The target is a DUF192 domain-containing protein from Ahrensia.

Target sequence: MKIFISLLMFFFAAACGNAQEPMRLDVHAEKLTVYDQAEMLGQFDIEIAHTEAQRSAGLMHRVDLPESSGMLFVFDGEAQRFFWMQNTPTPLDIIYADAKGVIVHIARDTTPFSTTPIPSRAPAQYAFEIHAGFSQKLGINVGQTLKHPVIGVAQ

Starting nanobody, numbered sequentially along the chain: QVQLVESGGGSVQAGGSLRLSCAASGQTSGIVFMGWFRQAPGKEREGVAALNTKTGSTYYADSVKGRFTVSLDNAKNTVYLQMNSLKPEDTALYYCAALRPGGRTIRIFEDVNYWGQGTQVTVSA

Backbone model:
Amino acid sequence: MKIFISLLMFFFAAACGNAQEPMRLDVHAEKLTVYDQAEMLGQFDIEIAHTEAQRSAGLMHRVDLPESSGMLFVFDGEAQRFFWMQNTPTPLDIIYADAKGVIVHIARDTTPFSTTPIPSRAPAQYAFEIHAGFSQKLGINVGQTLKHPVIGVAQ
Amino acid sequence: QVQLVESGGGSVQAGGSLRLSCAASGQTSGIVFMGWFRQAPGKEREGVAALNTKTGSTYYADSVKGRFTVSLDNAKNTVYLQMNSLKPEDTALYYCAALRPGGRTIRIFEDVNYWGQGTQVTVSA
């Protein structure tokens, strides 16, 4: 009694070939600047994740993010936000900001690949991700302001 | 595969209390949120309460804040919903839910991977 019915699984090779390919968005023409009142603390080239699919992909699988670059996540309104480091090899600082671009929380030195949720701890409309350690090096803190043409625009 | 089994539903008069239980079994690793949804007749299913299984943090719909409490017993893999000061508009089929997130952002009341069968709660005037 030998039944060798191998389950012949025809997976259509449709569209799944890029599952591990990192998302790369256009670098915006305008830099994002962080201010402590009138003092400029730093400038970053940014990619902007505007759609749900882009926000979900984020910096997953990215190993090529330049040190003076980041990703700005734009949501449709203020709410408590949760990120995690699933499939994310680059250590990041995650900077959460309200609808006016005022920083409400910073999650510093995130752990690559961690599946522990990282909350905004206050309502946020923006999340800005940069290399881990840079928020501390530049003196970026809660109450300071992210400035970019897309921040403060009705979504 | 995860199985969620609700219990504790029933009928109660307005102002009363009920406690729902949801026992989780199977491959529960990777579940980050557990919580409760409800669906009243003719309405969309809505999130009620959720709990982060890693940190213990809780989240509530505005309509139930101060009246409902979600909690977790890790030893029993069981999440509870204590419902106090019940109102007729709380009448619904209550579902246990679990979330294993797959992207960079997590939407607690929208990204559900596993559902229970539901337990009926009926609140009479």

All structures and binding effects here are computed and would need experiments to confirm them.

How does the starting nanobody, which has no reliable pose on the target, respond to P101I and G103Y in CDR3?

Prediction: Predicted affinity is lower, so the start remains the running best. The mutant also lacks a dependable pose, leaving no contacts to explain the result.

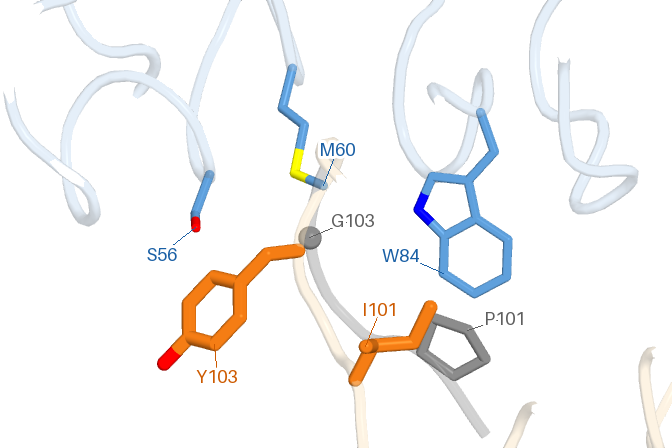
P101I and G103Y, with old side chains gray, new ones orange, and target S56, M60 and W84 blue. Here and below, any dashes link polar atoms that lie close in one sampled model; only those that persist from model to model count as bonds in the text.

What about Y59L in CDR2 with P101L, where neither original residue has established contacts?

Prediction: The pair is predicted to be deleterious and is dropped. Placement stays uncertain, as does the cause.

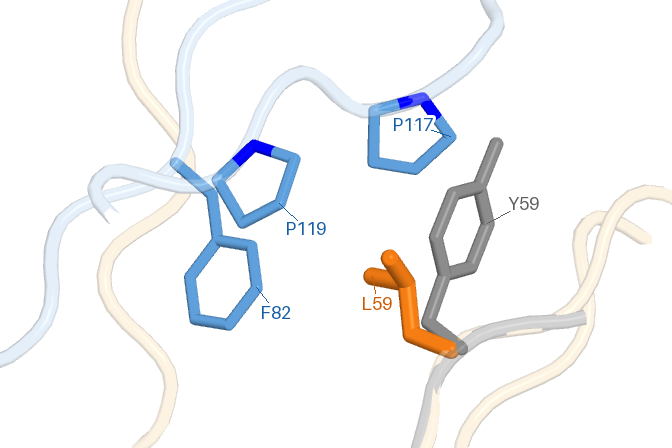
Y59L near target F82, P117 and P119, with the old binder overlaid on the new pose.

What happens with G102Q and I108L, at two CDR3 positions also without defined contacts?

Prediction: This mutant is predicted to be advantageous and becomes the running best. A pose emerges, with binder L108 against target F82 and binder Q102 grazing target M60 and Q86. Leucine may fit the aromatic ring well, but either replacement could be responsible.

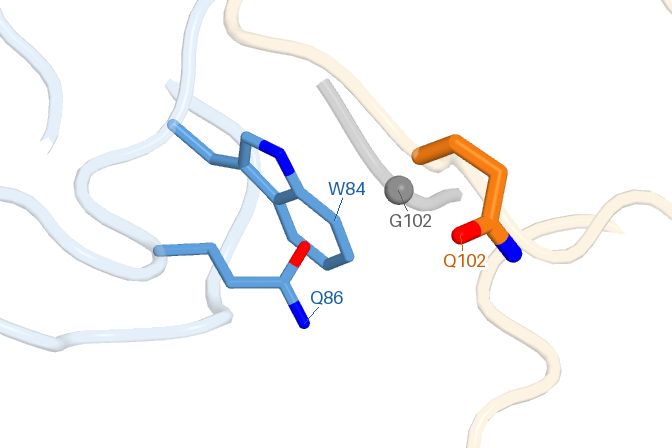
G102Q beside target W84 and Q86.

Binder K54 brushes target T115, while binder T105 rests against target R55, F75 and F83. What do K54R and T105R do?

Prediction: They are predicted to destabilize the complex greatly, and both are discarded. The pose becomes unreliable, perhaps because arginine at 105 brings positive charge toward target R55.

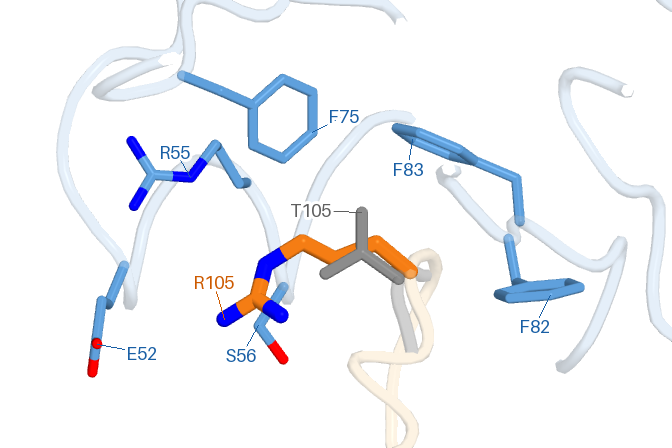
T105R among target R55, F75 and F83.

Suppose T105R, at that same target patch, comes with R100E, where the binder's arginine has no consistent contact. What follows?

Prediction: Predicted affinity is far lower, and the running best stands. No clear pose remains, suggesting that lowering the loop's net charge does not offset a local mismatch.

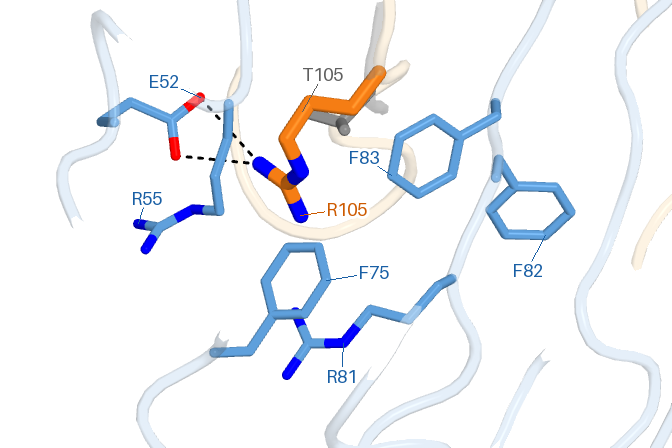
T105R with target R55, F75, R81 and F83.

Binder V32 in CDR1 touches target W84 and P117. Binder R104 hydrogen-bonds to target S56, W84 and T88, lies against M60 and F83, and forms a salt bridge with E129. How do V32I and R104A fare?

Prediction: The pair is predicted to be severely damaging and is rejected. The pose is no longer dependable, plausibly because alanine cannot supply arginine's charge or reach, though V32I may contribute.

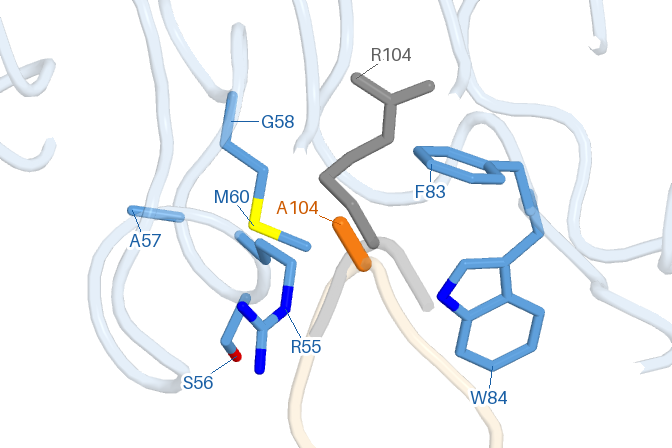
R104A overlaid on the earlier pose, near target S56, M60, F83 and W84.

Binder Y59 leans on target F82, and binder Q102 skims target M60 and Q86. What is the effect of Y59R with Q102N?

Prediction: Modelled affinity is much lower, so neither is kept. The nanobody cannot be placed reliably, and losing an aromatic partner for target F82 is one possible cause.

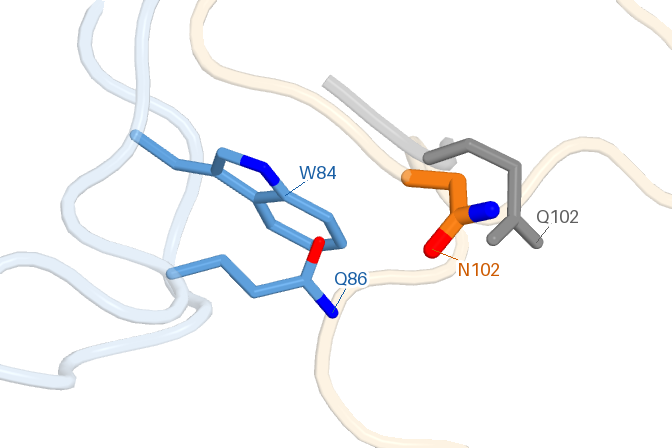
Q102N beside target W84 and Q86.

Binder N52 contacts target P117, and the backbone of binder G103 hydrogen-bonds to target W84. What comes of N52H and G103R?

Prediction: This mutant is predicted to be highly deleterious and is set aside. Its pose is unresolved. The loop may need glycine's flexibility, although the histidine's effect cannot be separated.

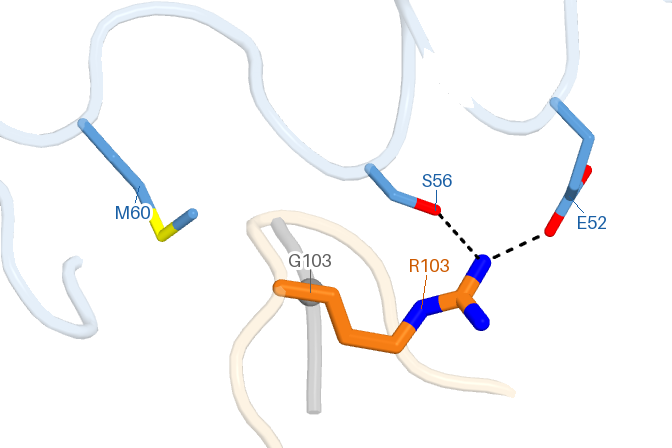
G103R near target E52, S56 and M60.

What if N52D alone changes the binder residue touching target P117?

Prediction: The replacement is predicted to be beneficial and joins the running best. Binder D52 keeps that contact, and binder I106 gains one with target W84. Aspartate forms no salt bridge with the target, so the benefit may be indirect.

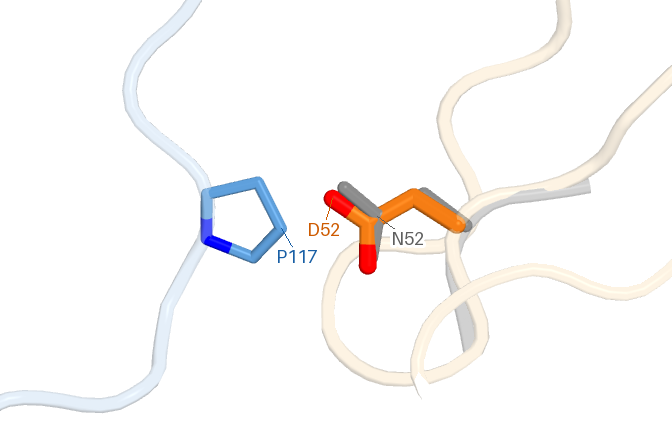
N52D beside target P117.

Binder G103 bonds through its backbone to target W84, and binder L108 meets target F82. How do G103I and L108F compare?

Prediction: They are predicted to destabilize the complex sharply and are dropped. No trustworthy pose results, possibly because the added bulk distorts CDR3.

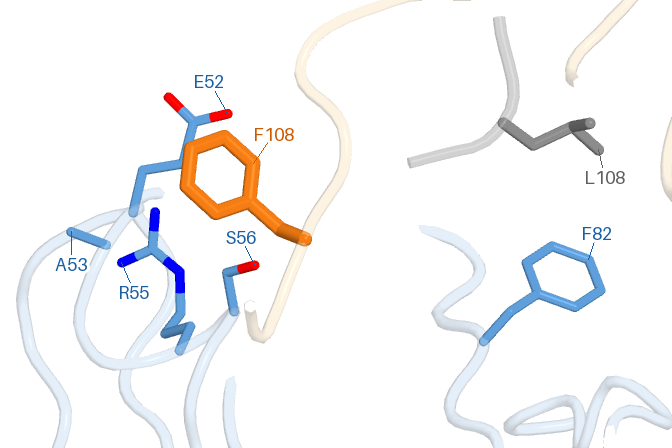
L108F overlaid on the earlier pose, near target R55, S56 and F82.

Binder K54 now hydrogen-bonds to target T115 and touches T116, while binder V112 has no lasting target contact. What do K54R and V112P bring?

Prediction: Predicted affinity is far lower, leaving the running best unchanged. Binder R54 bonds to target T115 and binder E110 gains a salt bridge with target R81, but binder D52 loses target P117. These contacts hardly explain so large a drop. The new proline, still off the target, might strain CDR3.

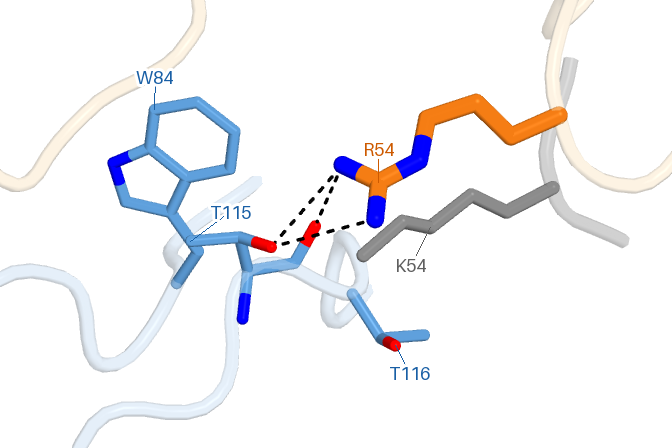
K54R with target W84, T115 and T116.

With binder Y59 against target F82 and binder T105 against target R55, F75 and F83, what follows from Y59F and T105R?

Prediction: The combination is predicted to be very damaging and is not retained. Its pose is uncertain. The arginine seems a likelier cause than the lost tyrosine hydroxyl.

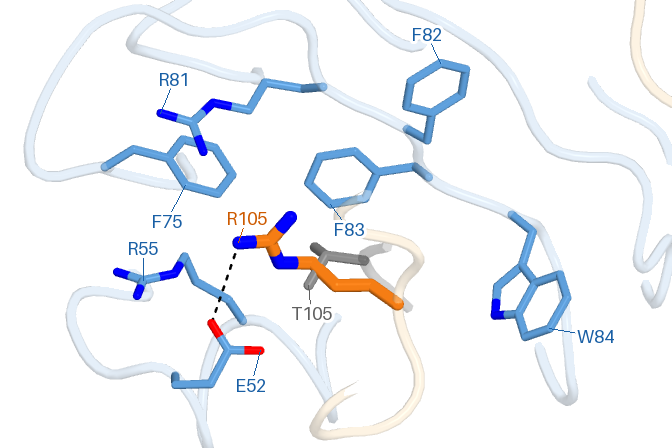
T105R near target R55, R81, F82 and F83.

Binder V32 lies against target W84 and P117, and binder G103 bonds to that same tryptophan. How does the complex respond to V32T and G103T?

Prediction: Computed affinity is much lower, and both are discarded. There is no convincing pose. Threonine could be too polar at 32, too restrictive at 103, or both.

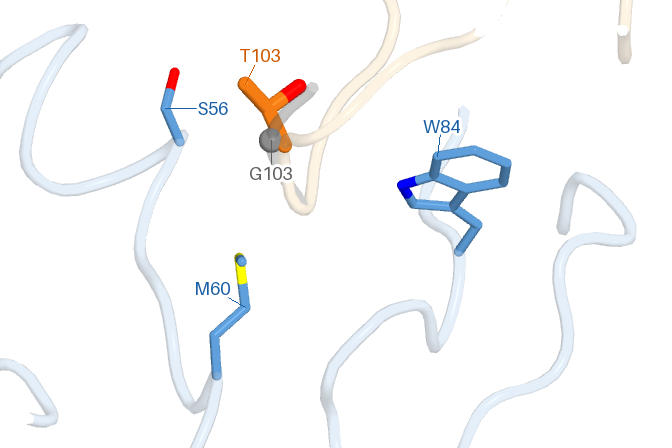
G103T near target S56, M60 and W84.

Binder P101 sits on target W84, and binder T105 on target R55, F75 and F83. What results from P101S with T105I?

Prediction: The mutant is predicted to be strongly deleterious, so the running best stays. Placement becomes unreliable. Serine may loosen the loop, while isoleucine adds bulk and removes a hydroxyl.

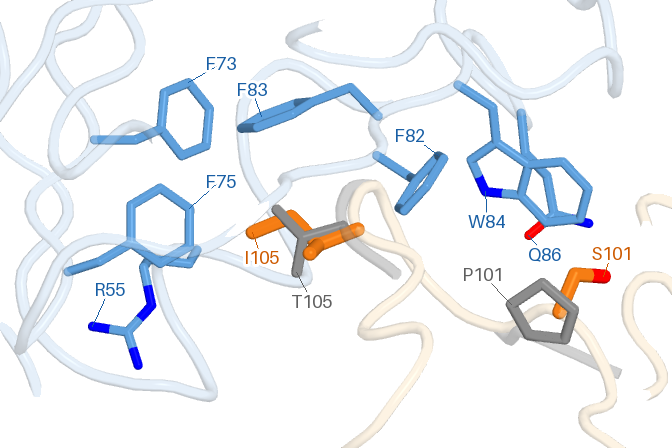
T105I and P101S with target R55, F75, F83 and W84.

What does T105R do by itself, where the binder's threonine meets target R55, F75 and F83?

Prediction: It is predicted to destabilize the complex greatly and is rejected. Binder R105 keeps those neighbours but lies close to the positive charges of target R55 and R81. Repulsion probably outweighs the new contacts of binder G103 with target Q86 and binder R104 with target A57.

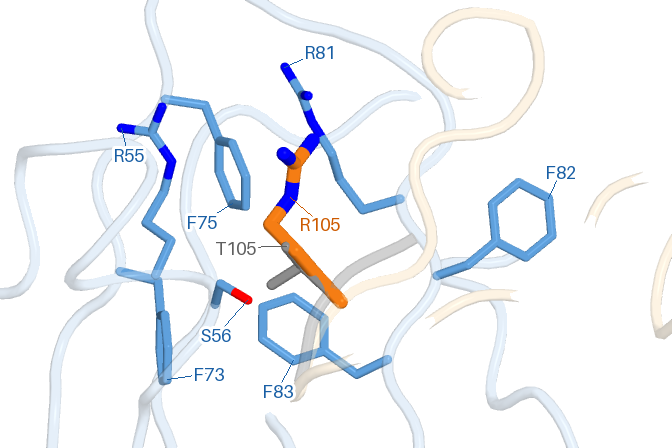
T105R among target R55, F75, R81 and F83.

Binder I106 pairs backbones with target F82 and touches F82, W84 and P117, while binder G103 bonds to target W84. What do G103W and I106M yield?

Prediction: Expected affinity is far lower, and neither is carried forward. The pose is unresolved. As in the other mutants at 103, losing glycine may disturb the loop, though methionine could also matter.

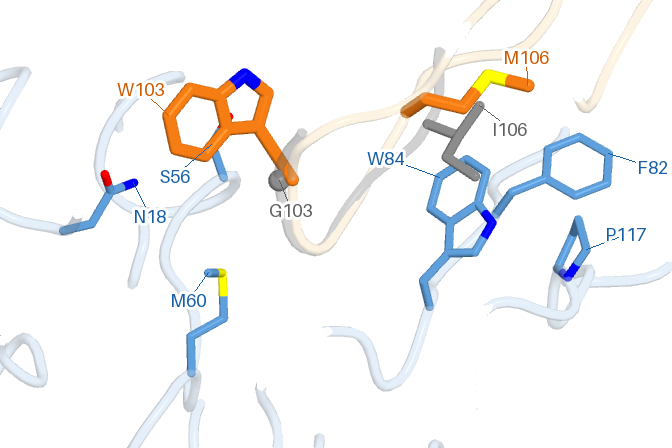
I106M and G103W near target M60, F82, W84 and P117.

Binder D52 touches target P117, and binder I106 lies along target F82, W84 and P117. How do D52F and I106Y fare?

Prediction: Together they are predicted to stabilize the complex, giving a new running best. Binder F52 contacts target F82 and P117, while binder Y106 keeps the backbone pairing and touches target F82 and W84. Binder T105 gains a hydrogen bond to the target F82 backbone. The two rings may jointly cover this hydrophobic surface better, even though binder V32 loses target P117, binder F33 loses target F82 and P117, and binder R107 approaches the like-charged target R81.

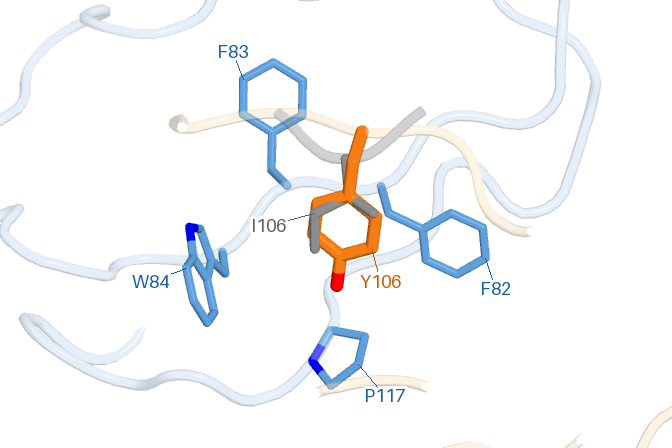
I106Y with target F82, F83, W84 and P117.

Binder Y59 now has no persistent target contact, and binder Y106 lies against target F82 and W84. What happens with Y59F and Y106I?

Prediction: The pair is predicted to be severely damaging and is dropped. No reliable pose remains. Isoleucine served earlier, so binder F52 may depend on Y106, or the Y59 hydroxyl may matter indirectly.

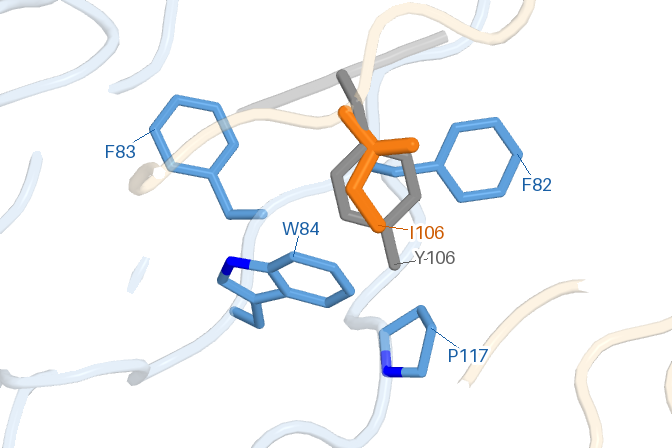
Y106I with target F82, F83, W84 and P117.

The overall best carries N52F, G102Q, I106Y and I108L, and its predicted affinity is far higher than the start's. Its interface is modelled with moderate confidence.

Final sequence: QVQLVESGGGSVQAGGSLRLSCAASGQTSGIVFMGWFRQAPGKEREGVAALFTKTGSTYYADSVKGRFTVSLDNAKNTVYLQMNSLKPEDTALYYCAALRPQGRTYRLFEDVNYWGQGTQVTVSA

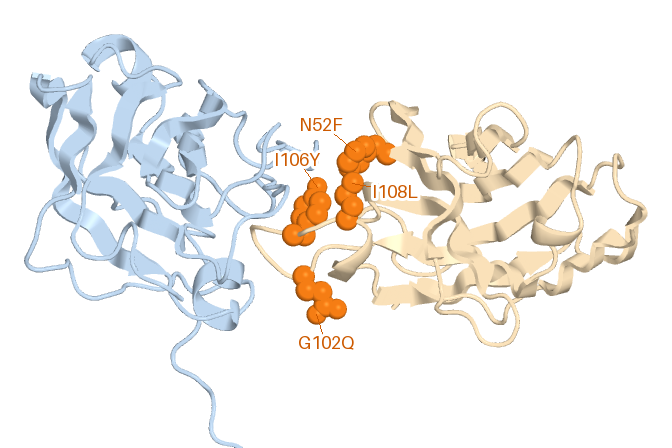
The final complex, with the target pale blue, the binder pale orange and side chains differing from the start as orange spheres.

The predictions favor a binder whose CDR3 hydrogen-bonds to the target backbone at S56, F82 and W84, while hydrophobic side chains cover target F82, W84 and P117. That cover comes from an aromatic pair at binder 52 and 106, supported by V32, P101 and L108. The leucine arrived with glutamine at 102, so their benefits are not separated. The favored binder also keeps arginine at 104 to reach target E129, lysine at 54 for target T115, a compact, uncharged threonine at 105 and glycine at 103.

The clearest thing to avoid is arginine at binder 105, beside target R55 and R81. Replacing binder V32, K54, Y59, P101, G103 or R104 also looks unfavorable, although each was changed only alongside another residue.